Scientist: An aspartate sits in a loop just ahead of a short helix on our target, a hemolysin-type calcium-binding repeat-containing protein from Cognatiyoonia sediminum, possibly a single domain of it.

The target sequence is: MLIPLKGIFGDDTLDGGAGADHLFGGAGHDELYGGDDLDRDFLNGGSGSDVLTAGANDHLNGGAGADVFVIPIKADAVVDDYDATQDQLEVLYVVDTAPTLYLENNSEGLSLIAGDETVATFSHGTPIDLSQIKLIAA

The starting nanobody is: QVQLQESGGGLVQPGGSLRLSCAASGDISSLYFMGWYRQSPGKQRELVATINKDDYPSHVYSVKGRFTISRENAKNAWYLQMNSLKPEDTGVYYCHAQDSYGRSSWGQGTQVTVSS

This is the structural model for those sequences.
């Protein structure tokens, strides 16, 4: 099976659109968008400082470098390699009042909850600093 | 090169309290996260609470309101005050530190047993 390569060098912008997609940024500072559908996409930033914007059920890997994970409040995403000392986490919400954030251990890992919605799940034991999480009104 | 040593574990009845202490030594100047993890038999080690270099705490939901992480500014130490202990809090508690380069250090663990 060949892995799709959409951006190899330079600063790329990749948009998966509809359907289940595999996006690879490669080297450089890339912007990857999973799309506005319910299909699970796989976003891999590669090397460099990348921005990965999740859609519903998406699976994110920032790769090397300081990356930004942009995750809608209802995404229920999976983030494989979050590192709070390098990466940033931005949670997008659409209501009038910013939701309260919680951390919950479960069988899949450590989940970030906003109100009653699962934003993302991280590997078990991932250190998370709630003060570093930016809440952004969409 | 950060060395961590836990203390304060023990046996306690449900509803009781314990205070865990973690003393850090070595190359501690770049520590960013200081925290507590626990491991119950047959389960994976799980996050309990963290405190960052600016003294901002984060607690997991199951301990919120019962456990409090804190740090002593001058002593290179952090603590977990555990109140209203329940049998499900039983496990080995590990202090943890992570520096600004992402490097982790762990203590050897201290047993907490909550039994009726």
């Amino acid at each position: 099976m060949l892995i799709p390569l959409k951006g190899i060098f330079g600063d790329d912008t990749l948009d998966g659109g509809a359907g289940a997609d595999h996006l690879f940024g490669g080297a450089g500072h890339d912007e990857l968008y999973g799309g506005d559908d319910l299909d699970r996409d796989f976003l891999n930033g590669g090397s460099g400082s990348d921005v990965l914007t999740a859609g519903a059920n998406d699976h994110l890997n920032g790769g090397a470098g300081a990356d930004v994970f942009v995750i809608p409040i209802k995404a229920d995403a999976v983030v494989d390699d979050y590192d709070a000392t390098q990466d940033q986490l931005e949670v997008l919400y659409v209501v009038d009042t910013a939701p309260t954030l919680y951390l919950e251990n479960n069988s899949e890992g450590l989940s970030l909850i906003a109100g009653d919605e699962t934003v993302a799940t991280f590997s078990h034991g991932t250190p998370i600093d709630l003060s570093q999480i930016k809440l952004i009104a969409a | 090169q950060v060395q961590l040593q836990e203390s304060g574990g023990g046996l306690v009845q449900p509803g009781g309290s314990l205070r865990l202490s973690c003393a850090a030594s070595g190359d501690i100047s770049s520590l960013y996260f200081m925290g507590w993890y626990r491991q119950s038999p047959g389960k994976q080690r799980e996050l309990v609470a963290t405190i960052n270099k600016d003294d901002y705490p984060s607690h997991v939901y199951s301990v919120k309101g019962r456990f409090t992480i804190s740090r002593e500014n001058a002593k290179n130490a952090w603590y977990l005050q555990m109140n209203s202990l329940k049998p499900e809090d039983t496990g080995v508690y590990y202090c943890h530190a992570q520096d600004s380069y992402g490097r982790s250090s762990w203590g050897q663990g201290t047993q907490v047993t909550v039994s009726s």

How do they meet?

Colleague: That aspartate is D129, and the binder's CDR1 and CDR2 gather around it, while its framework lies against target Y102, L103, N105, L110, H124 and G125. Numbering is sequential along each chain, with no antibody scheme. All structures and binding effects here come from computation, not experiment. Each round is compared with the reference, the best design so far.

Scientist: What does N52→A do in the binder's CDR2?

Colleague: Predicted binding is far weaker. N52 hydrogen-bonds to target D129 and S131 and rests against D129. Alanine cannot form those bonds, which may be why the variant has no reliable placement.

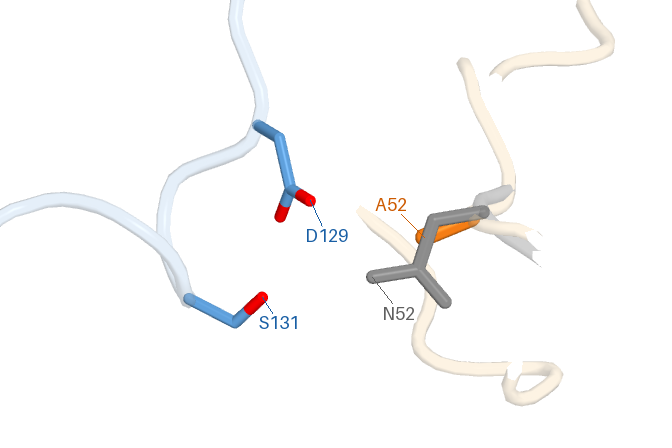
N52→A overlaid on the reference pose, with the old side chain gray, the new one orange, and target D129 and S131 blue. In every panel, a dashed line is a polar contact in that particular model; only those that persist from model to model count as bonds in the text.

Scientist: And Y32→N in CDR1?

Colleague: It is predicted to be strongly deleterious. Y32 lies against target T85 and Q132 and hydrogen-bonds to Q132. With asparagine the binding mode becomes uncertain, perhaps because it lacks the ring's reach and surface.

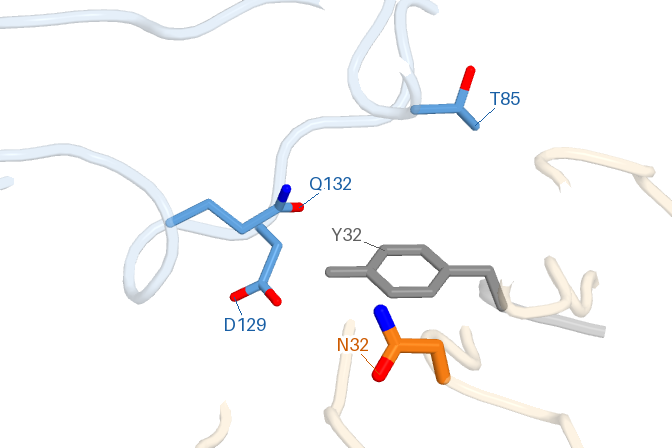
Y32→N with target T85, D129 and Q132.

Scientist: What about Y56→I in CDR2?

Colleague: That is predicted to be neutral, so tyrosine stays. The ring contacts target L130 and S131, whereas isoleucine keeps only S131, at no apparent net cost.

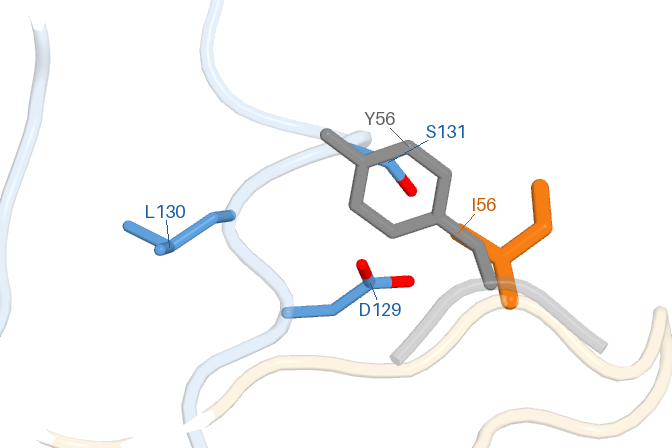
Y56→I beside target D129, L130 and S131.

Scientist: How does S100→N fare in CDR3?

Colleague: It is less likely to bind, by the model. Both residues merely graze target T85, so the contacts don't explain the drop.

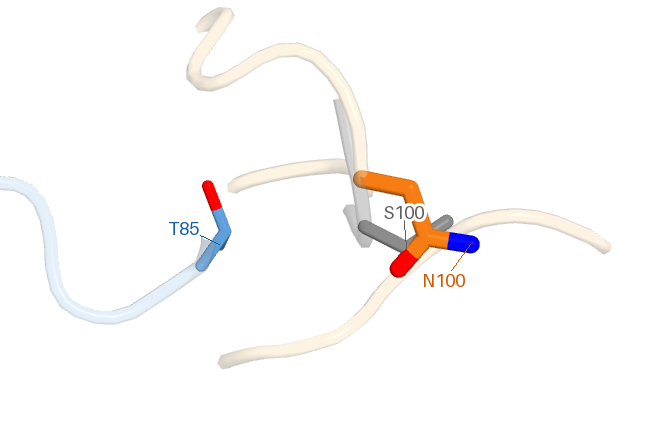
S100→N near target T85.

Scientist: And S58→T in CDR2?

Colleague: Predicted binding is stronger, and this becomes the reference. Like serine, threonine sits against target L130 and hydrogen-bonds to its backbone. Since the contacts are unchanged, I can only infer that the added methyl fills space or steadies the hydroxyl.

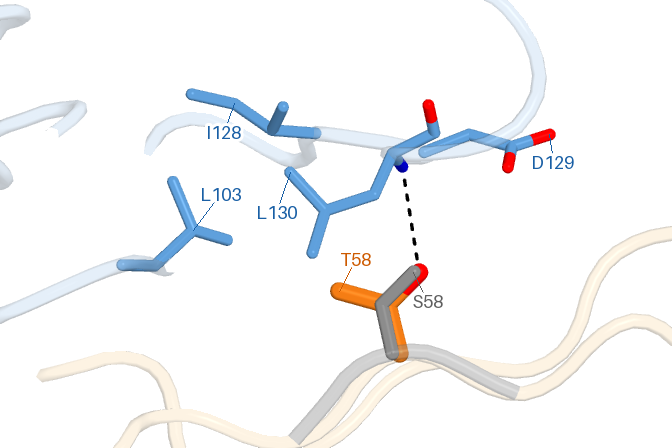
S58→T with target L103, I128, D129 and L130.

Scientist: What comes of G102→H in CDR3?

Colleague: Predicted binding is about the same, and the substitution is not kept. Glycine only brushes target D83 and T85, while histidine contacts and hydrogen-bonds to both, plus Q86. The cost of stripping water from these polar groups may cancel the gain.

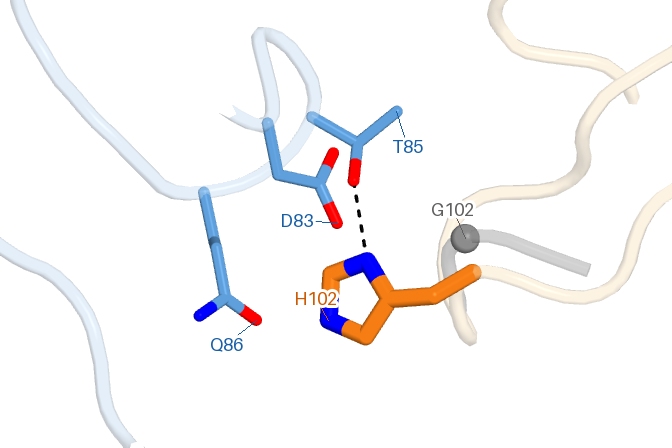
G102→H with target D83, T85 and Q86.

Scientist: What does Y56→I do now that the binder carries T58?

Colleague: Here it is predicted to be beneficial, and I56 joins T58 in the reference. In this background, tyrosine and isoleucine both contact only target S131. Tyrosine no longer has an L130 contact to give up, which could be why the same substitution fares differently.

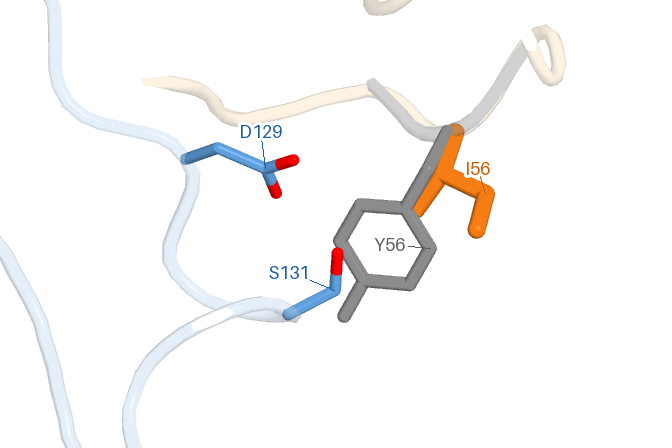
Y56→I beside target D129 and S131.

Scientist: And S100→L?

Colleague: Predicted binding is weaker. Leucine, like serine, hardly reaches target T85, and elsewhere binder N52 loses its packing against target D129. With asparagine also unfavorable, CDR3 may need a small residue here to hold its shape.

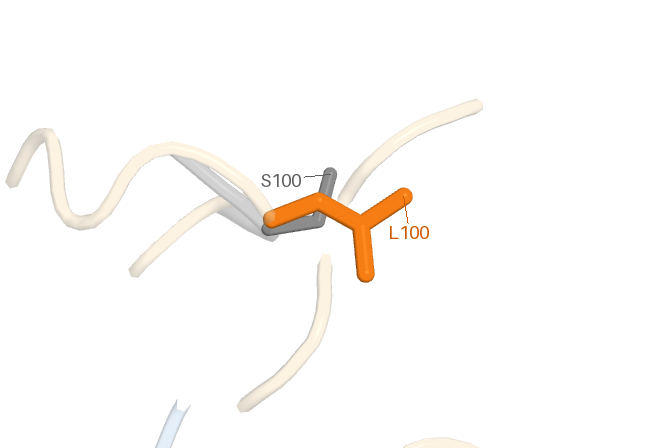
S100→L, with no target residue close enough to draw.

Scientist: What happens with T58→I?

Colleague: The variant is far less likely to bind, by the model, and has no dependable pose. Isoleucine is branched like threonine, but it is larger and lacks the hydroxyl that bonds to the backbone of target L130. Either difference could matter.

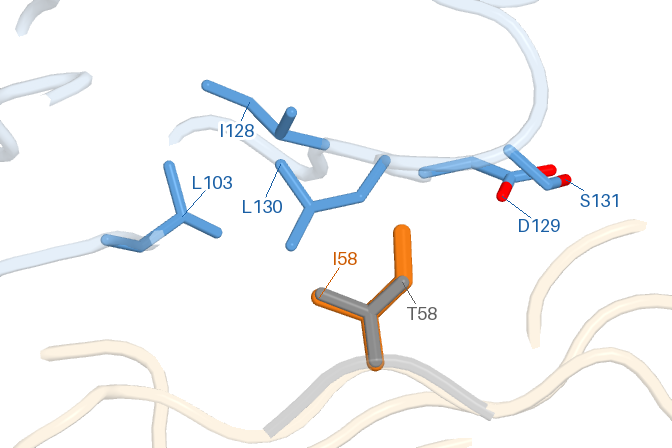
T58→I overlaid on the reference pose, with target L103 and I128 through S131.

Scientist: And a smaller residue, T58→A?

Colleague: That is predicted to be strongly deleterious too. Alanine still touches target L130 but loses the backbone hydrogen bond, and binder T50 loses its bond to the backbone of target I128. New bonds from binder Y32 to target D129 and binder N52 to target S131 do not compensate. This suggests that the bonds to the backbone are especially valuable.

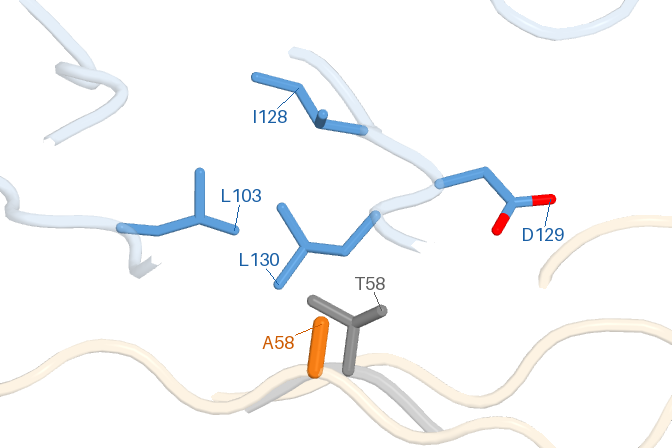
T58→A with target L103, I128, D129 and L130.

Scientist: What about F33→G in CDR1?

Colleague: Predicted binding is much weaker. F33 covers target A84, P127 and D129, and with glycine no convincing complex emerges. Glycine both removes that packing and may loosen the binder's loop.

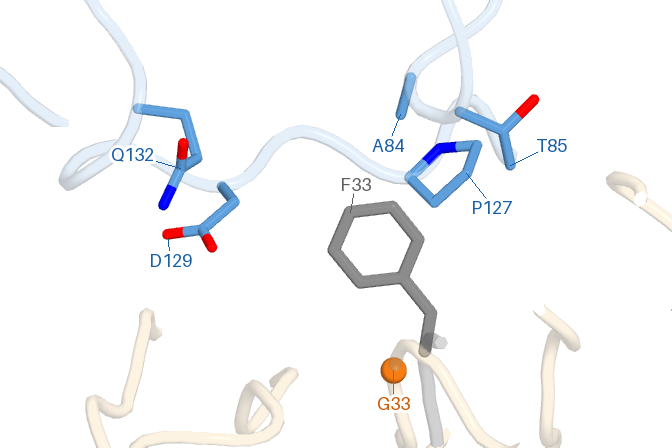
F33→G with target A84, T85, P127, D129 and Q132.

Scientist: How does T58→G fare?

Colleague: By the model, it is much less likely to bind. Glycine has no side chain to rest on target L130 or bond to its backbone, a plausible reason why the binder's position becomes uncertain.

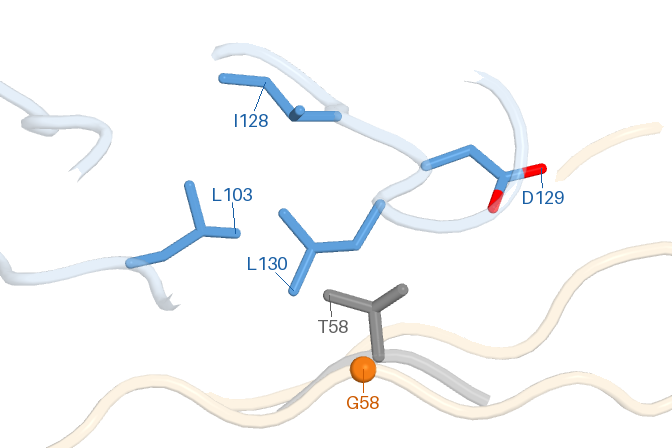
T58→G with target L103, I128, D129 and L130.

Scientist: And F33→S?

Colleague: It is predicted to be neutral, and the reference keeps phenylalanine. Serine gives up the ring's contacts with target A84, P127 and D129 and makes no lasting ones of its own. The ring therefore seems dispensable, and glycine's penalty may owe more to backbone flexibility.

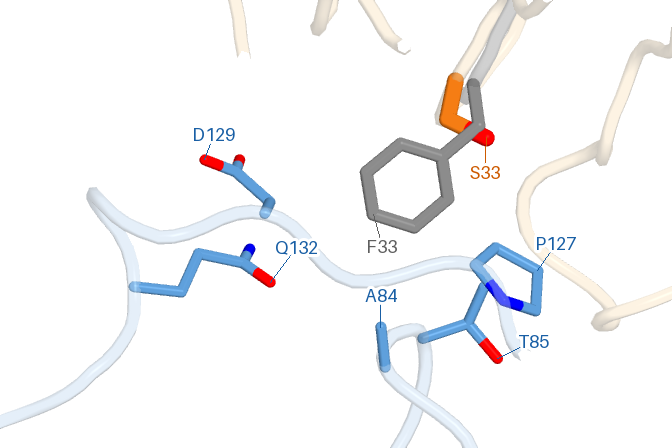
F33→S with target A84, T85, P127, D129 and Q132.

Scientist: What does I56→V do?

Colleague: Predicted binding is essentially unchanged, so I56 stays. Isoleucine leans on target S131 while the shorter valine just skims it, suggesting that this contact contributes little.

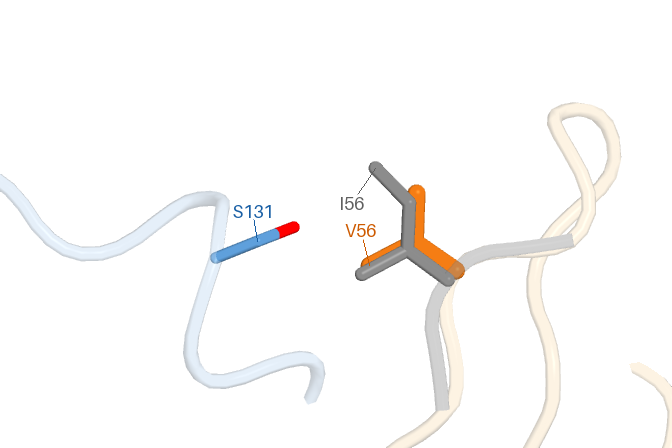
I56→V beside target S131.

Scientist: And N52→Q, which keeps the amide?

Colleague: The substitution is predicted to be highly deleterious. In the reference, N52 lies against target D129 and hydrogen-bonds to it, whereas the glutamine variant cannot be placed reliably. The extra methylene probably carries the amide out of position.

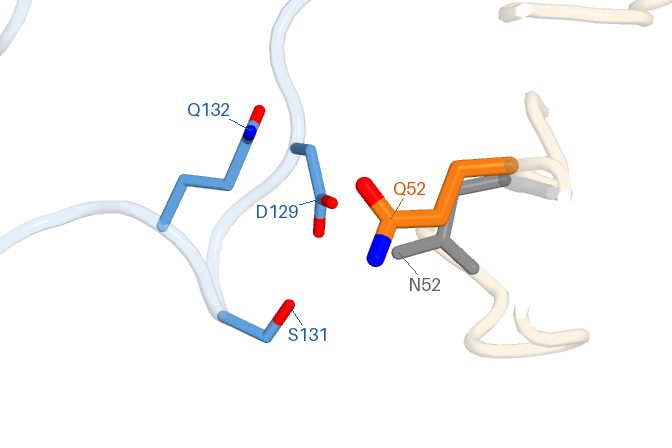
N52→Q with target D129, S131 and Q132.

Scientist: What about F33→I?

Colleague: It is more likely to bind, by the model, and I33 enters the reference. Isoleucine keeps target P127 and D129 and trades A84 for I128. Binder N52 regains its hydrogen bond to target S131, although binder Y32 and Y37 lose theirs to target Q132 and the G125 backbone, respectively. A compact, branched side chain may fit this loop better than a flat ring.

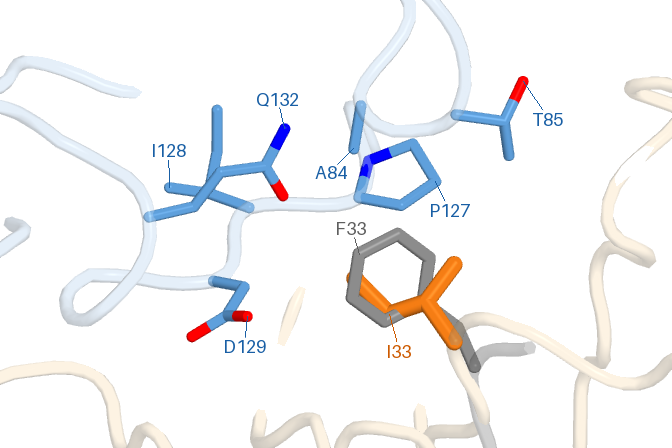
F33→I with target A84, P127, I128 and D129.

Scientist: And T58→P?

Colleague: Predicted binding is far weaker, with no trustworthy pose. Proline lacks threonine's hydroxyl for the backbone of target L130, and its ring may also distort the binder's own backbone.

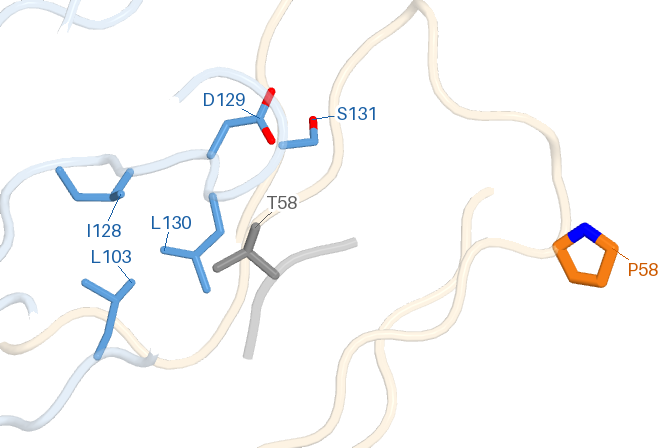
T58→P overlaid on the reference pose, with target L103 and I128 through S131.

Scientist: Which design comes out best overall?

Colleague: The one carrying F33→I, Y56→I and S58→T. Its predicted binding is far stronger than the starting design's, and its interface is modelled with confidence.

Its sequence is: QVQLQESGGGLVQPGGSLRLSCAASGDISSLYIMGWYRQSPGKQRELVATINKDDIPTHVYSVKGRFTISRENAKNAWYLQMNSLKPEDTGVYYCHAQDSYGRSSWGQGTQVTVSS

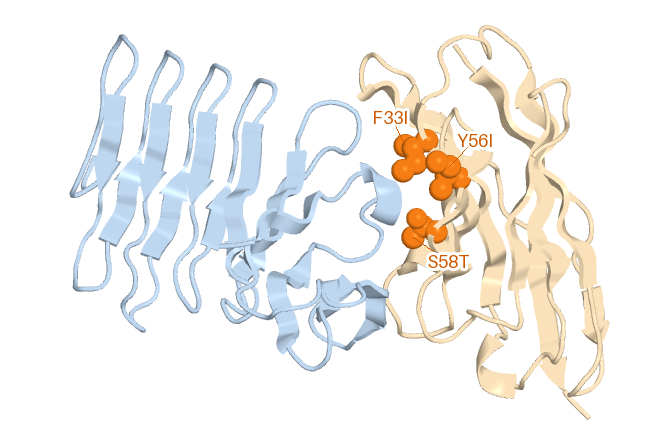
The whole final complex, with the target pale blue, the binder pale orange, and binder I33, I56 and T58 as orange spheres.

Scientist: So what does this target want from a binder?

Colleague: The predictions favor precisely placed hydrogen bonds along the target stretch from P127 to S131. Binder position 58 needs a small hydroxyl side chain for the L130 backbone, preferably threonine. Position 52 needs asparagine for D129 and S131, and T50 bonds to the I128 backbone, though it is never varied.

Around these, they favor isoleucine at binder position 33, against target P127 to D129, and tyrosine at 32, against target T85. Isoleucine or valine suits position 56 once T58 is present. Binder R45, L47 and Y61 add backbone hydrogen bonds to target G125, N105 and L103, respectively, whose importance is untested.

The predictions argue against removing the binder's hydroxyl at 58, shortening or lengthening N52, and placing asparagine at 32, glycine at 33, or asparagine or leucine at 100. Extra contacts alone are not enough, since histidine at 102 adds hydrogen bonds with no predicted gain in binding.